# Fitting a nanobody to an Enterococcus DUF1450 protein

A lone tryptophan sits on the last helix of this DUF1450 domain-containing protein from Enterococcus. The site around it combines hydrophobic side chains with a glutamate-bearing turn between two strands.

The target sequence: MNPLIECCEQNLAKGAELLLSDPFIEENGDVVSYSCMNECVLCAQTYFVLFEGERITGTTPEELVEHIKKAILLWQEEMGI

The starting nanobody: DVQLVESGGGLVQAGGSLRLSCAASGFTFSKHSVYWGRQAPGKGREWVSFIRWKGGTTAYASSVKGRFTISRDNAKNTLYLQMNNLKPEDTALYYCAKLNSTDYSSPRFSWGQGTQVTVSS

Co-folded model of the target and the binder:
Amino acid sequence: MNPLIECCEQNLAKGAELLLSDPFIEENGDVVSYSCMNECVLCAQTYFVLFEGERITGTTPEELVEHIKKAILLWQEEMGI
Amino acid sequence: DVQLVESGGGLVQAGGSLRLSCAASGFTFSKHSVYWGRQAPGKGREWVSFIRWKGGTTAYASSVKGRFTISRDNAKNTLYLQMNNLKPEDTALYYCAKLNSTDYSSPRFSWGQGTQVTVSS
Repeated sequence: MNPLIECCEQNLAKGAELLLSDPFIEENGDVVSYSCMNECVLCAQTYFVLFEGERITGTTPEELVEHIKKAILLWQEEMGI
Repeated sequence: DVQLVESGGGLVQAGGSLRLSCAASGFTFSKHSVYWGRQAPGKGREWVSFIRWKGGTTAYASSVKGRFTISRDNAKNTLYLQMNNLKPEDTALYYCAKLNSTDYSSPRFSWGQGTQVTVSS
């Protein structure tokens, strides 16, 4: 079972789409995008996703990807997967 | 501050049932996925069950699937685990948990103190 990762399309368009091409995230996360997630200030100021409803951010797309991968690993470890 | 308080544990004969509760406070319960885990003596913690905050999605570890049922009551800020057909290998300290975002990098689990379930043969 994979964690749910929710993305804002506006955030993806400005650089966060890097997460969509990461093979670890693709294999180990369920990524869903929305046109608006009601986080317009956050979306304008940072790269972010919601990881099972919890905010994860990065100052660059690469940093966001690394934070997501760490979150997946911690989630998998606790879930025994 | 997040508080998760488990109750409902006890001693039960194999084949019996128990219902665990987890009272939540310090966060908007209805907006968070919530989890049950357990730790048997001398073993690492293992995941038991999960219920997502939206869509009603549930999942179970293979060892408990078909015997345990997770549910939630958002009006009461309470998470439940109905455990049926209990086996001695279900003996463990049972914890509820939620992911807690304390910084921008990765969320960490916040766990309750646990409730003991002991299943005798």

All structures here are computed, and every verdict on binding comes from prediction rather than measurement. Numbering runs sequentially along each chain, without an antibody numbering scheme. Each step mutates the current lead, the top-ranked variant so far, and its mutations carry forward only if it takes over that role.

## CDR3 and its neighbours on the hydrophobic face

Step 1 is F50N+L99H+P107K. In the starting nanobody, F50 rests against the target's M1 and E52, L99 against F51, and P107 against I56 and A71. The trio is predicted to weaken binding greatly, and no reliable pose emerges. Making three nonpolar contacts polar probably costs too much packing, though the blame cannot be divided.

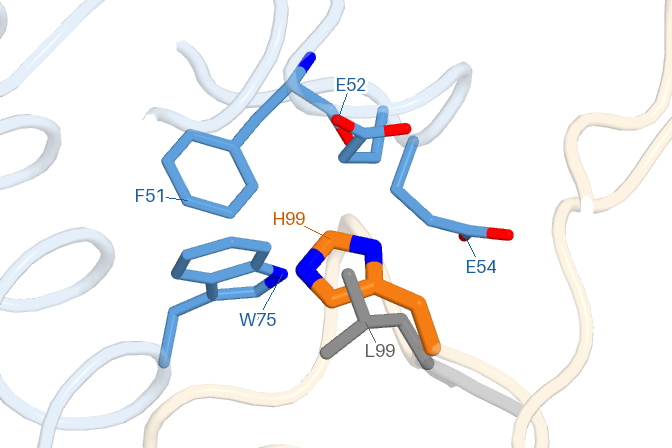
L99H, overlaid on the earlier pose, with the old side chain gray, the new one orange, and target F51, E52, E54 and W75 blue. Throughout, dashed lines are the polar contacts of just the one model drawn; only those that persist from model to model count as bonds in the text.

Step 2, S33Y+F109N, replaces a serine that hydrogen-bonds to target E52 and a phenylalanine lying against target W75 and E78. Predicted binding is far weaker, and the nanobody's placement is uncertain. Crowding at the turn or losing an aromatic partner for the helix could be responsible.

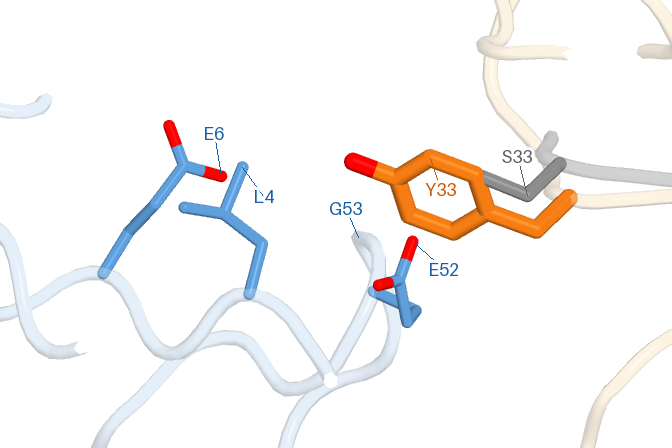
S33Y, overlaid on the earlier pose, near target E6, E52 and G53.

In step 3, L99R+S106W changes the leucine touching target F51 and a serine with no consistent partner. The pair is predicted to weaken binding. There is no dependable pose to inspect, but arginine may be a poor substitute for leucine beside a hydrophobic ring.

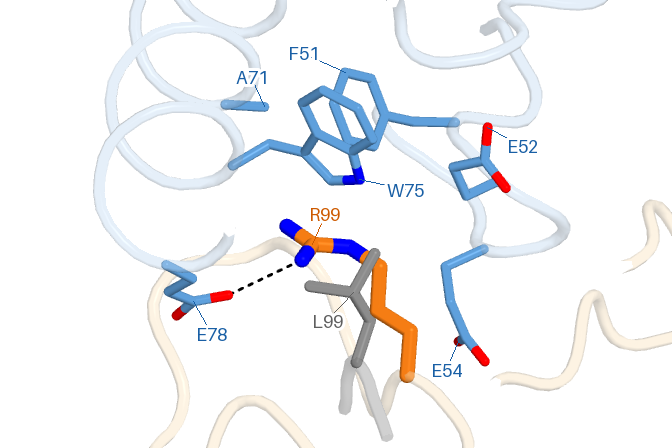
L99R among target F51, E52, E54 and W75.

## CDR3 along the strand and helix

Step 4 makes Y104G. The nanobody's tyrosine leans on target T57, and their backbones share a hydrogen bond. The mutation is predicted to strengthen binding, and this variant replaces the start as the current lead.

Glycine keeps the backbone bond. Elsewhere, nanobody H32 gains packing with target E54, S33 a backbone bond with E52, and F50 a contact with M79. The ring seems dispensable, and a more flexible loop may let the rest of the interface settle.

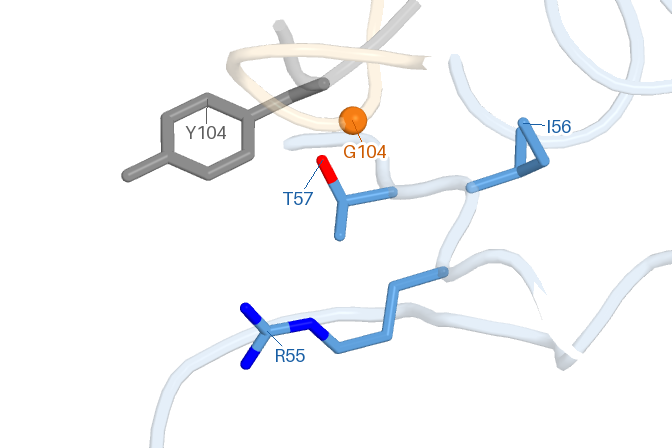
Y104G beside target R55, I56 and T57.

Step 5, N100R+P107I, alters an asparagine that grazes target E54 and a proline nestled among target I56, K70, A71 and L74. Predicted binding is essentially unchanged, so the current lead stays. R100 still only brushes E54, while I107 meets target F51, I56, A71 and L74. This patch apparently accepts another nonpolar side chain.

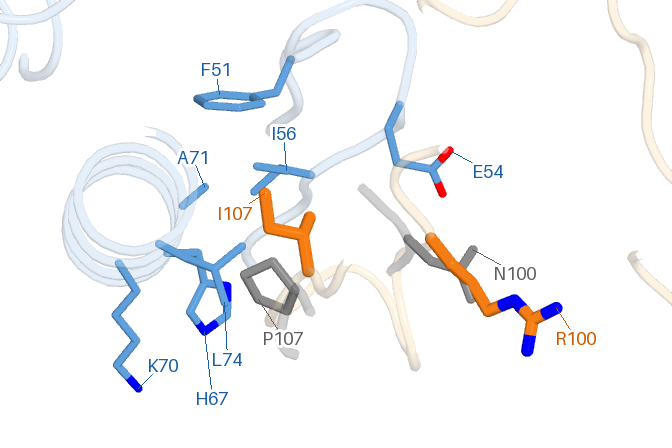
N100R+P107I with target F51, E54, I56, A71 and L74.

## Around the acidic turn

Step 6 combines H32D+S101R+G104S. Nanobody H32 and S101 both touch and hydrogen-bond to target E54, the serine through its backbone, while G104 pairs with target T57. Together the mutations are predicted to weaken binding sharply, leaving no trustworthy pose. Repulsion between the new aspartate and E54 is plausible, but the other changes may contribute.

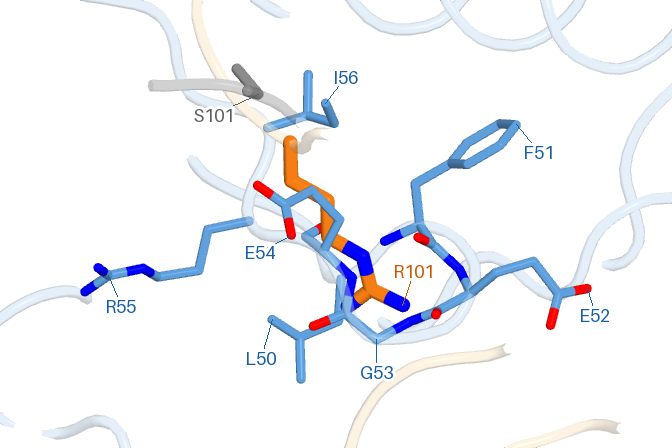
S101R, overlaid on the earlier pose, beside target F51, E54, R55 and I56.

Step 7 is K31S+R52K+S105L. Nanobody K31 skims target E52 and G53, and S105 touches target H67. Nanobody R52 forms a salt bridge with E52, bonds to the backbone of N2 and rests on L4. A large loss of binding is predicted.

K52 keeps the N2 and L4 contacts but bridges to target D30 instead, while L105 still touches H67 and S31 brushes G53. Nanobody S33 and F50 also lose contacts with E52, although Y35 gains one. Disruption around that glutamate is a likely cause, though no mutation is tested alone.

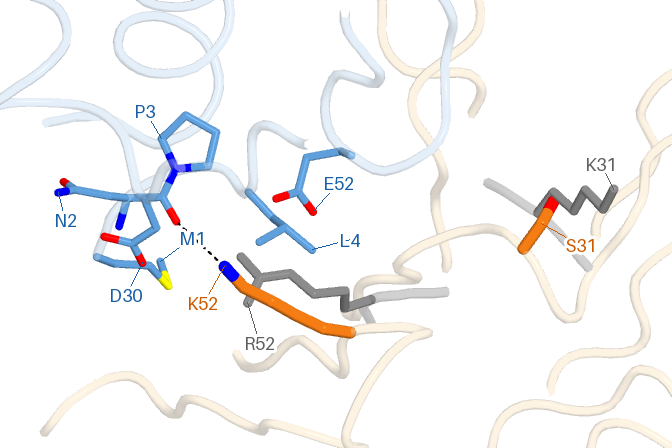
K31S+R52K with target N2, L4, D30 and E52.

Step 8, H32Y+S33R, replaces the histidine bonded to target E54 and the serine that holds target E52 by both backbone and side chain. Modelled binding weakens steeply, and the complex has no convincing arrangement. Two larger neighbours may not fit so close to the turn.

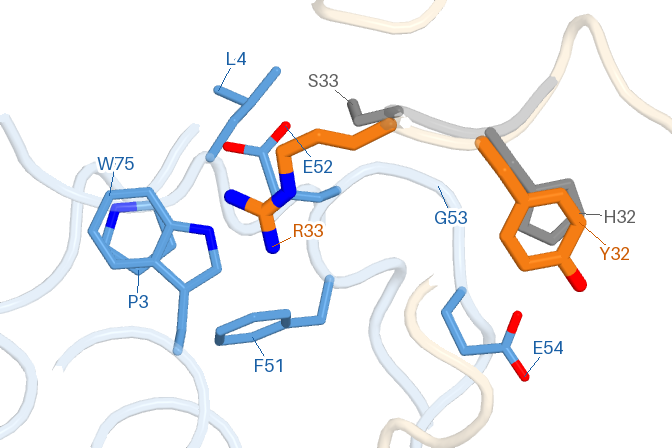
H32Y+S33R, overlaid on the earlier pose, around target E52, G53 and E54.

## The helix edge and the loops flanking target E54

Step 9 makes S105G, removing a small side chain that lies against target H67. The prediction hardly moves, and the mutation is not kept. Glycine makes only a glancing contact with H67, and nanobody G104 loses its bond to T57. New contacts, including a hydrogen bond from nanobody S106 to target K70, may compensate.

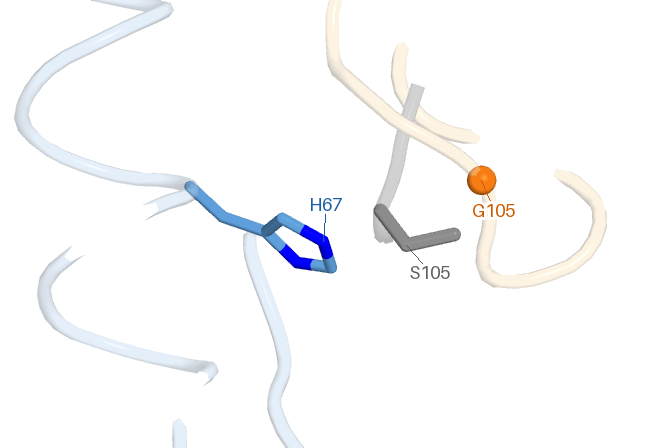
S105G next to target H67.

In step 10, H32R+S101I changes two residues that each touch and hydrogen-bond to target E54. The pair is predicted to strengthen binding and joins Y104G in the current lead.

R32 forms a salt bridge with E54 and bonds to the backbone of target G53, while I101 lies against target E54 and I56. Glutamate offers both a charged tip and a short nonpolar stem, so either mutation, or both, could supply the gain.

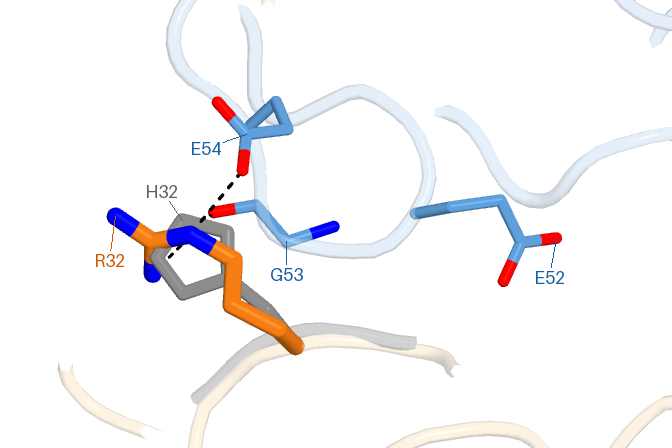
H32R with target E52, G53 and E54.

## CDR1 and CDR2 beside target E52

Step 11 tries S33H alone. The serine sits against target E52, hydrogen-bonding to its backbone and side chain. Histidine is predicted to weaken binding severely. No reliable pose remains, and the simplest inference is that a ring does not fit here.

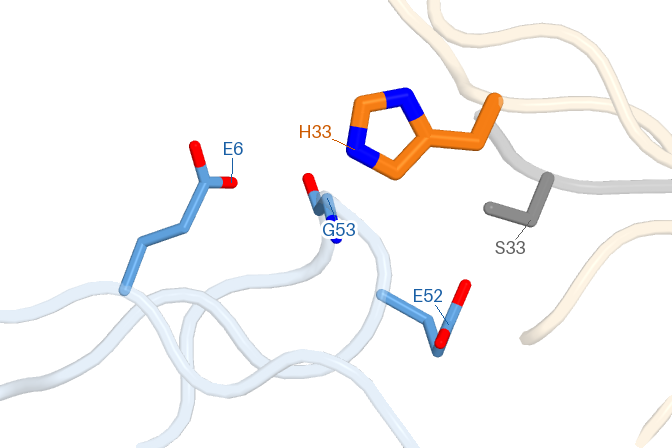
S33H near target E6, E52 and G53.

Step 12, S33N, exchanges the same E52-bonded serine for an amide. Weaker binding is predicted. Asparagine still hydrogen-bonds to E52, but the backbone-to-backbone bond disappears, and nanobody R32 loses its hold on target G53. Even modest extra length may push CDR1 out of position.

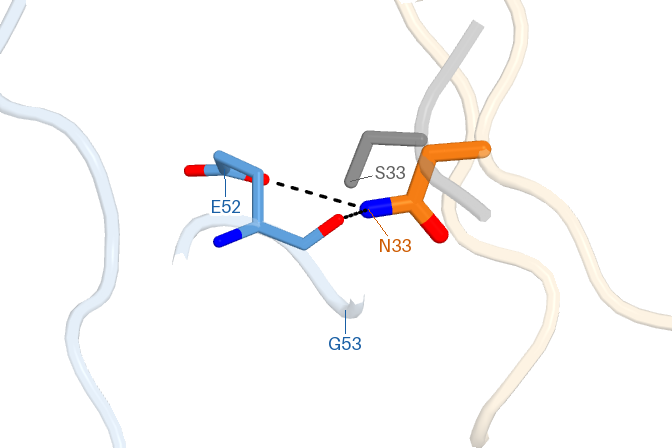
S33N beside target E52 and G53.

Step 13 is S33T+W53Y+T102S. Besides that serine, it changes a tryptophan resting on target G53 and a threonine with no lasting target contact. The combination is predicted to strengthen binding, and all three mutations enter the current lead.

T33 keeps the backbone pairing and a further hydrogen bond with E52. Y53 still covers G53 and adds a hydrogen bond to target E6, while S102 remains without a steady partner. Tyrosine's new bond and threonine's compact shape are both plausible contributors, but this step cannot separate them.

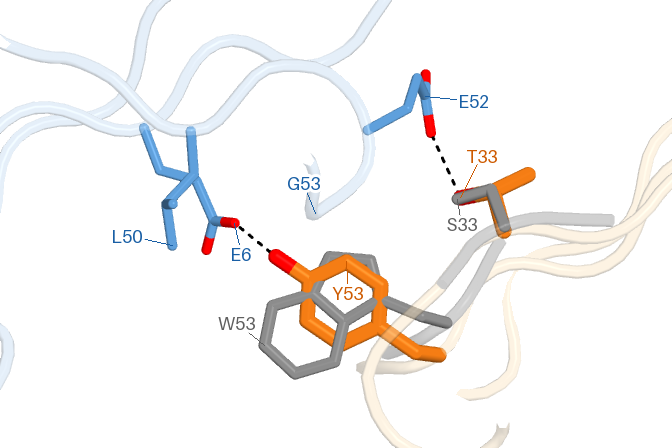
S33T+W53Y with target E6, L50, E52 and G53.

## The helix end and the strand at target E6

Step 14 makes R32S+Y35A+F109L. Nanobody R32 holds target G53 and E54, Y35 bonds to W75 and touches M79, and F109 spans L74, W75 and E78. The result is much weaker predicted binding. S32 scarcely reaches E54, A35 retains only M79, and L109 only E78. Losing a salt bridge along with both residues' contacts to W75 probably explains the drop.

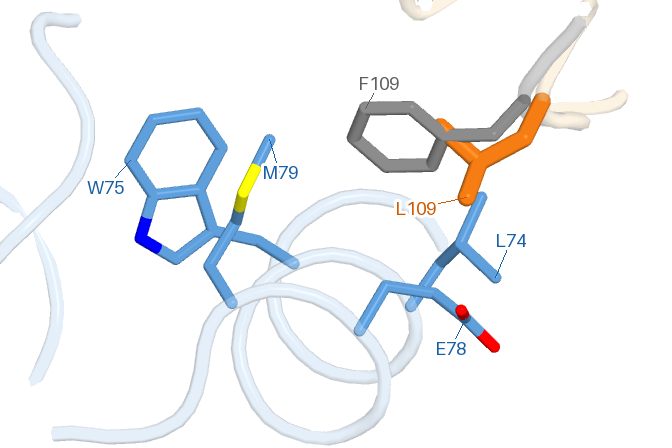
F109L against target L74, W75, E78 and M79.

Step 15, Y53R+G104N, replaces the tyrosine contacting target E6 and G53 and the glycine paired with target T57. Predicted binding holds about level, so the current lead stands. R53 forms a salt bridge with E6 as nanobody K54 loses its own, which looks like a trade. N104 gives up the T57 bond and brushes target H67, and the contacts do not explain why that costs so little.

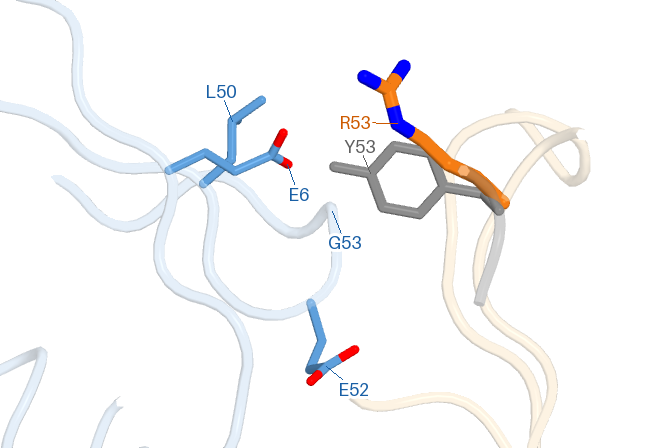
Y53R near target E6, L50, E52 and G53.

Step 16 makes Y35M, changing the tyrosine that hydrogen-bonds to target W75 and rests on M79. This is predicted to weaken binding, and the mutation is dropped. Methionine touches both residues but lacks the hydrogen bond, suggesting that flexible packing cannot replace tyrosine's hydroxyl and rigid ring.

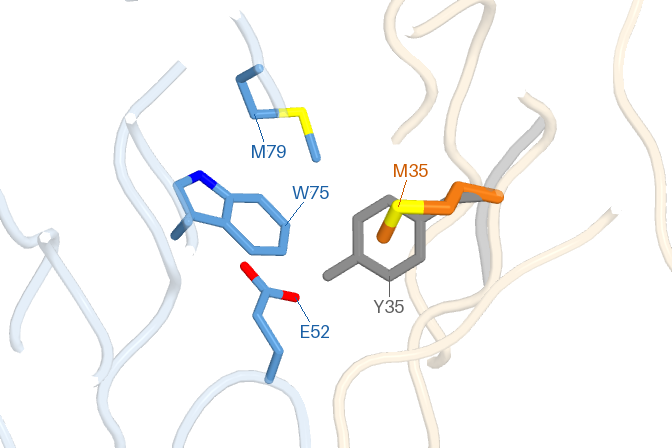
Y35M with target E52, W75 and M79.

## What the whole site asks of a binder

The best design comes from step 13 and carries H32R+S33T+W53Y+S101I+T102S+Y104G. It ranks far above the start in predicted binding, with moderate confidence in the modelled interface.

Its sequence: DVQLVESGGGLVQAGGSLRLSCAASGFTFSKRTVYWGRQAPGKGREWVSFIRYKGGTTAYASSVKGRFTISRDNAKNTLYLQMNNLKPEDTALYYCAKLNISDGSSPRFSWGQGTQVTVSS

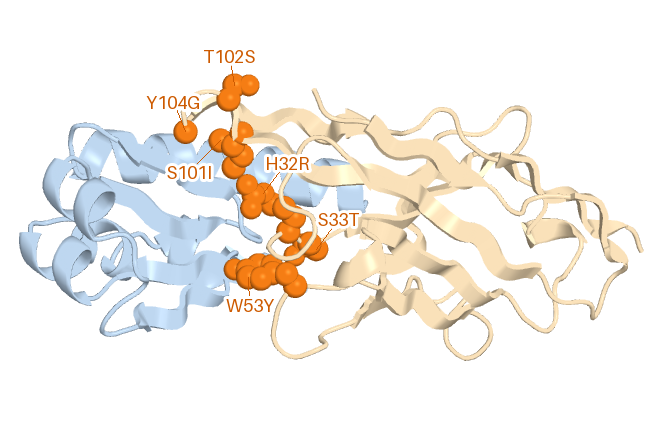
The final complex, with the target pale blue, the nanobody pale orange, and side chains that differ from the start as orange spheres.

At the acidic turn, the predictions favor positive charges and close hydrogen bonding: nanobody R32 and K98 facing target E54, R52 facing E52, and a small serine or threonine at nanobody position 33. Nearby, nanobody Y53 and K54 engage target E6.

On the hydrophobic face, they favor nonpolar residues at nanobody positions 99, 101 and 107, covering target F51, I56, A71 and L74. Aromatic Y35 and F109 on the nanobody meet target W75, and glycine suits position 104 better than tyrosine does.

The clearest things to avoid, each tested alone, are histidine or asparagine at nanobody position 33 and methionine at 35. With less certainty, since these came in combinations, the predictions also disfavor an acid at 32, lysine at 52, polar or charged residues at 50, 99 and 107, and loss of the ring at 109.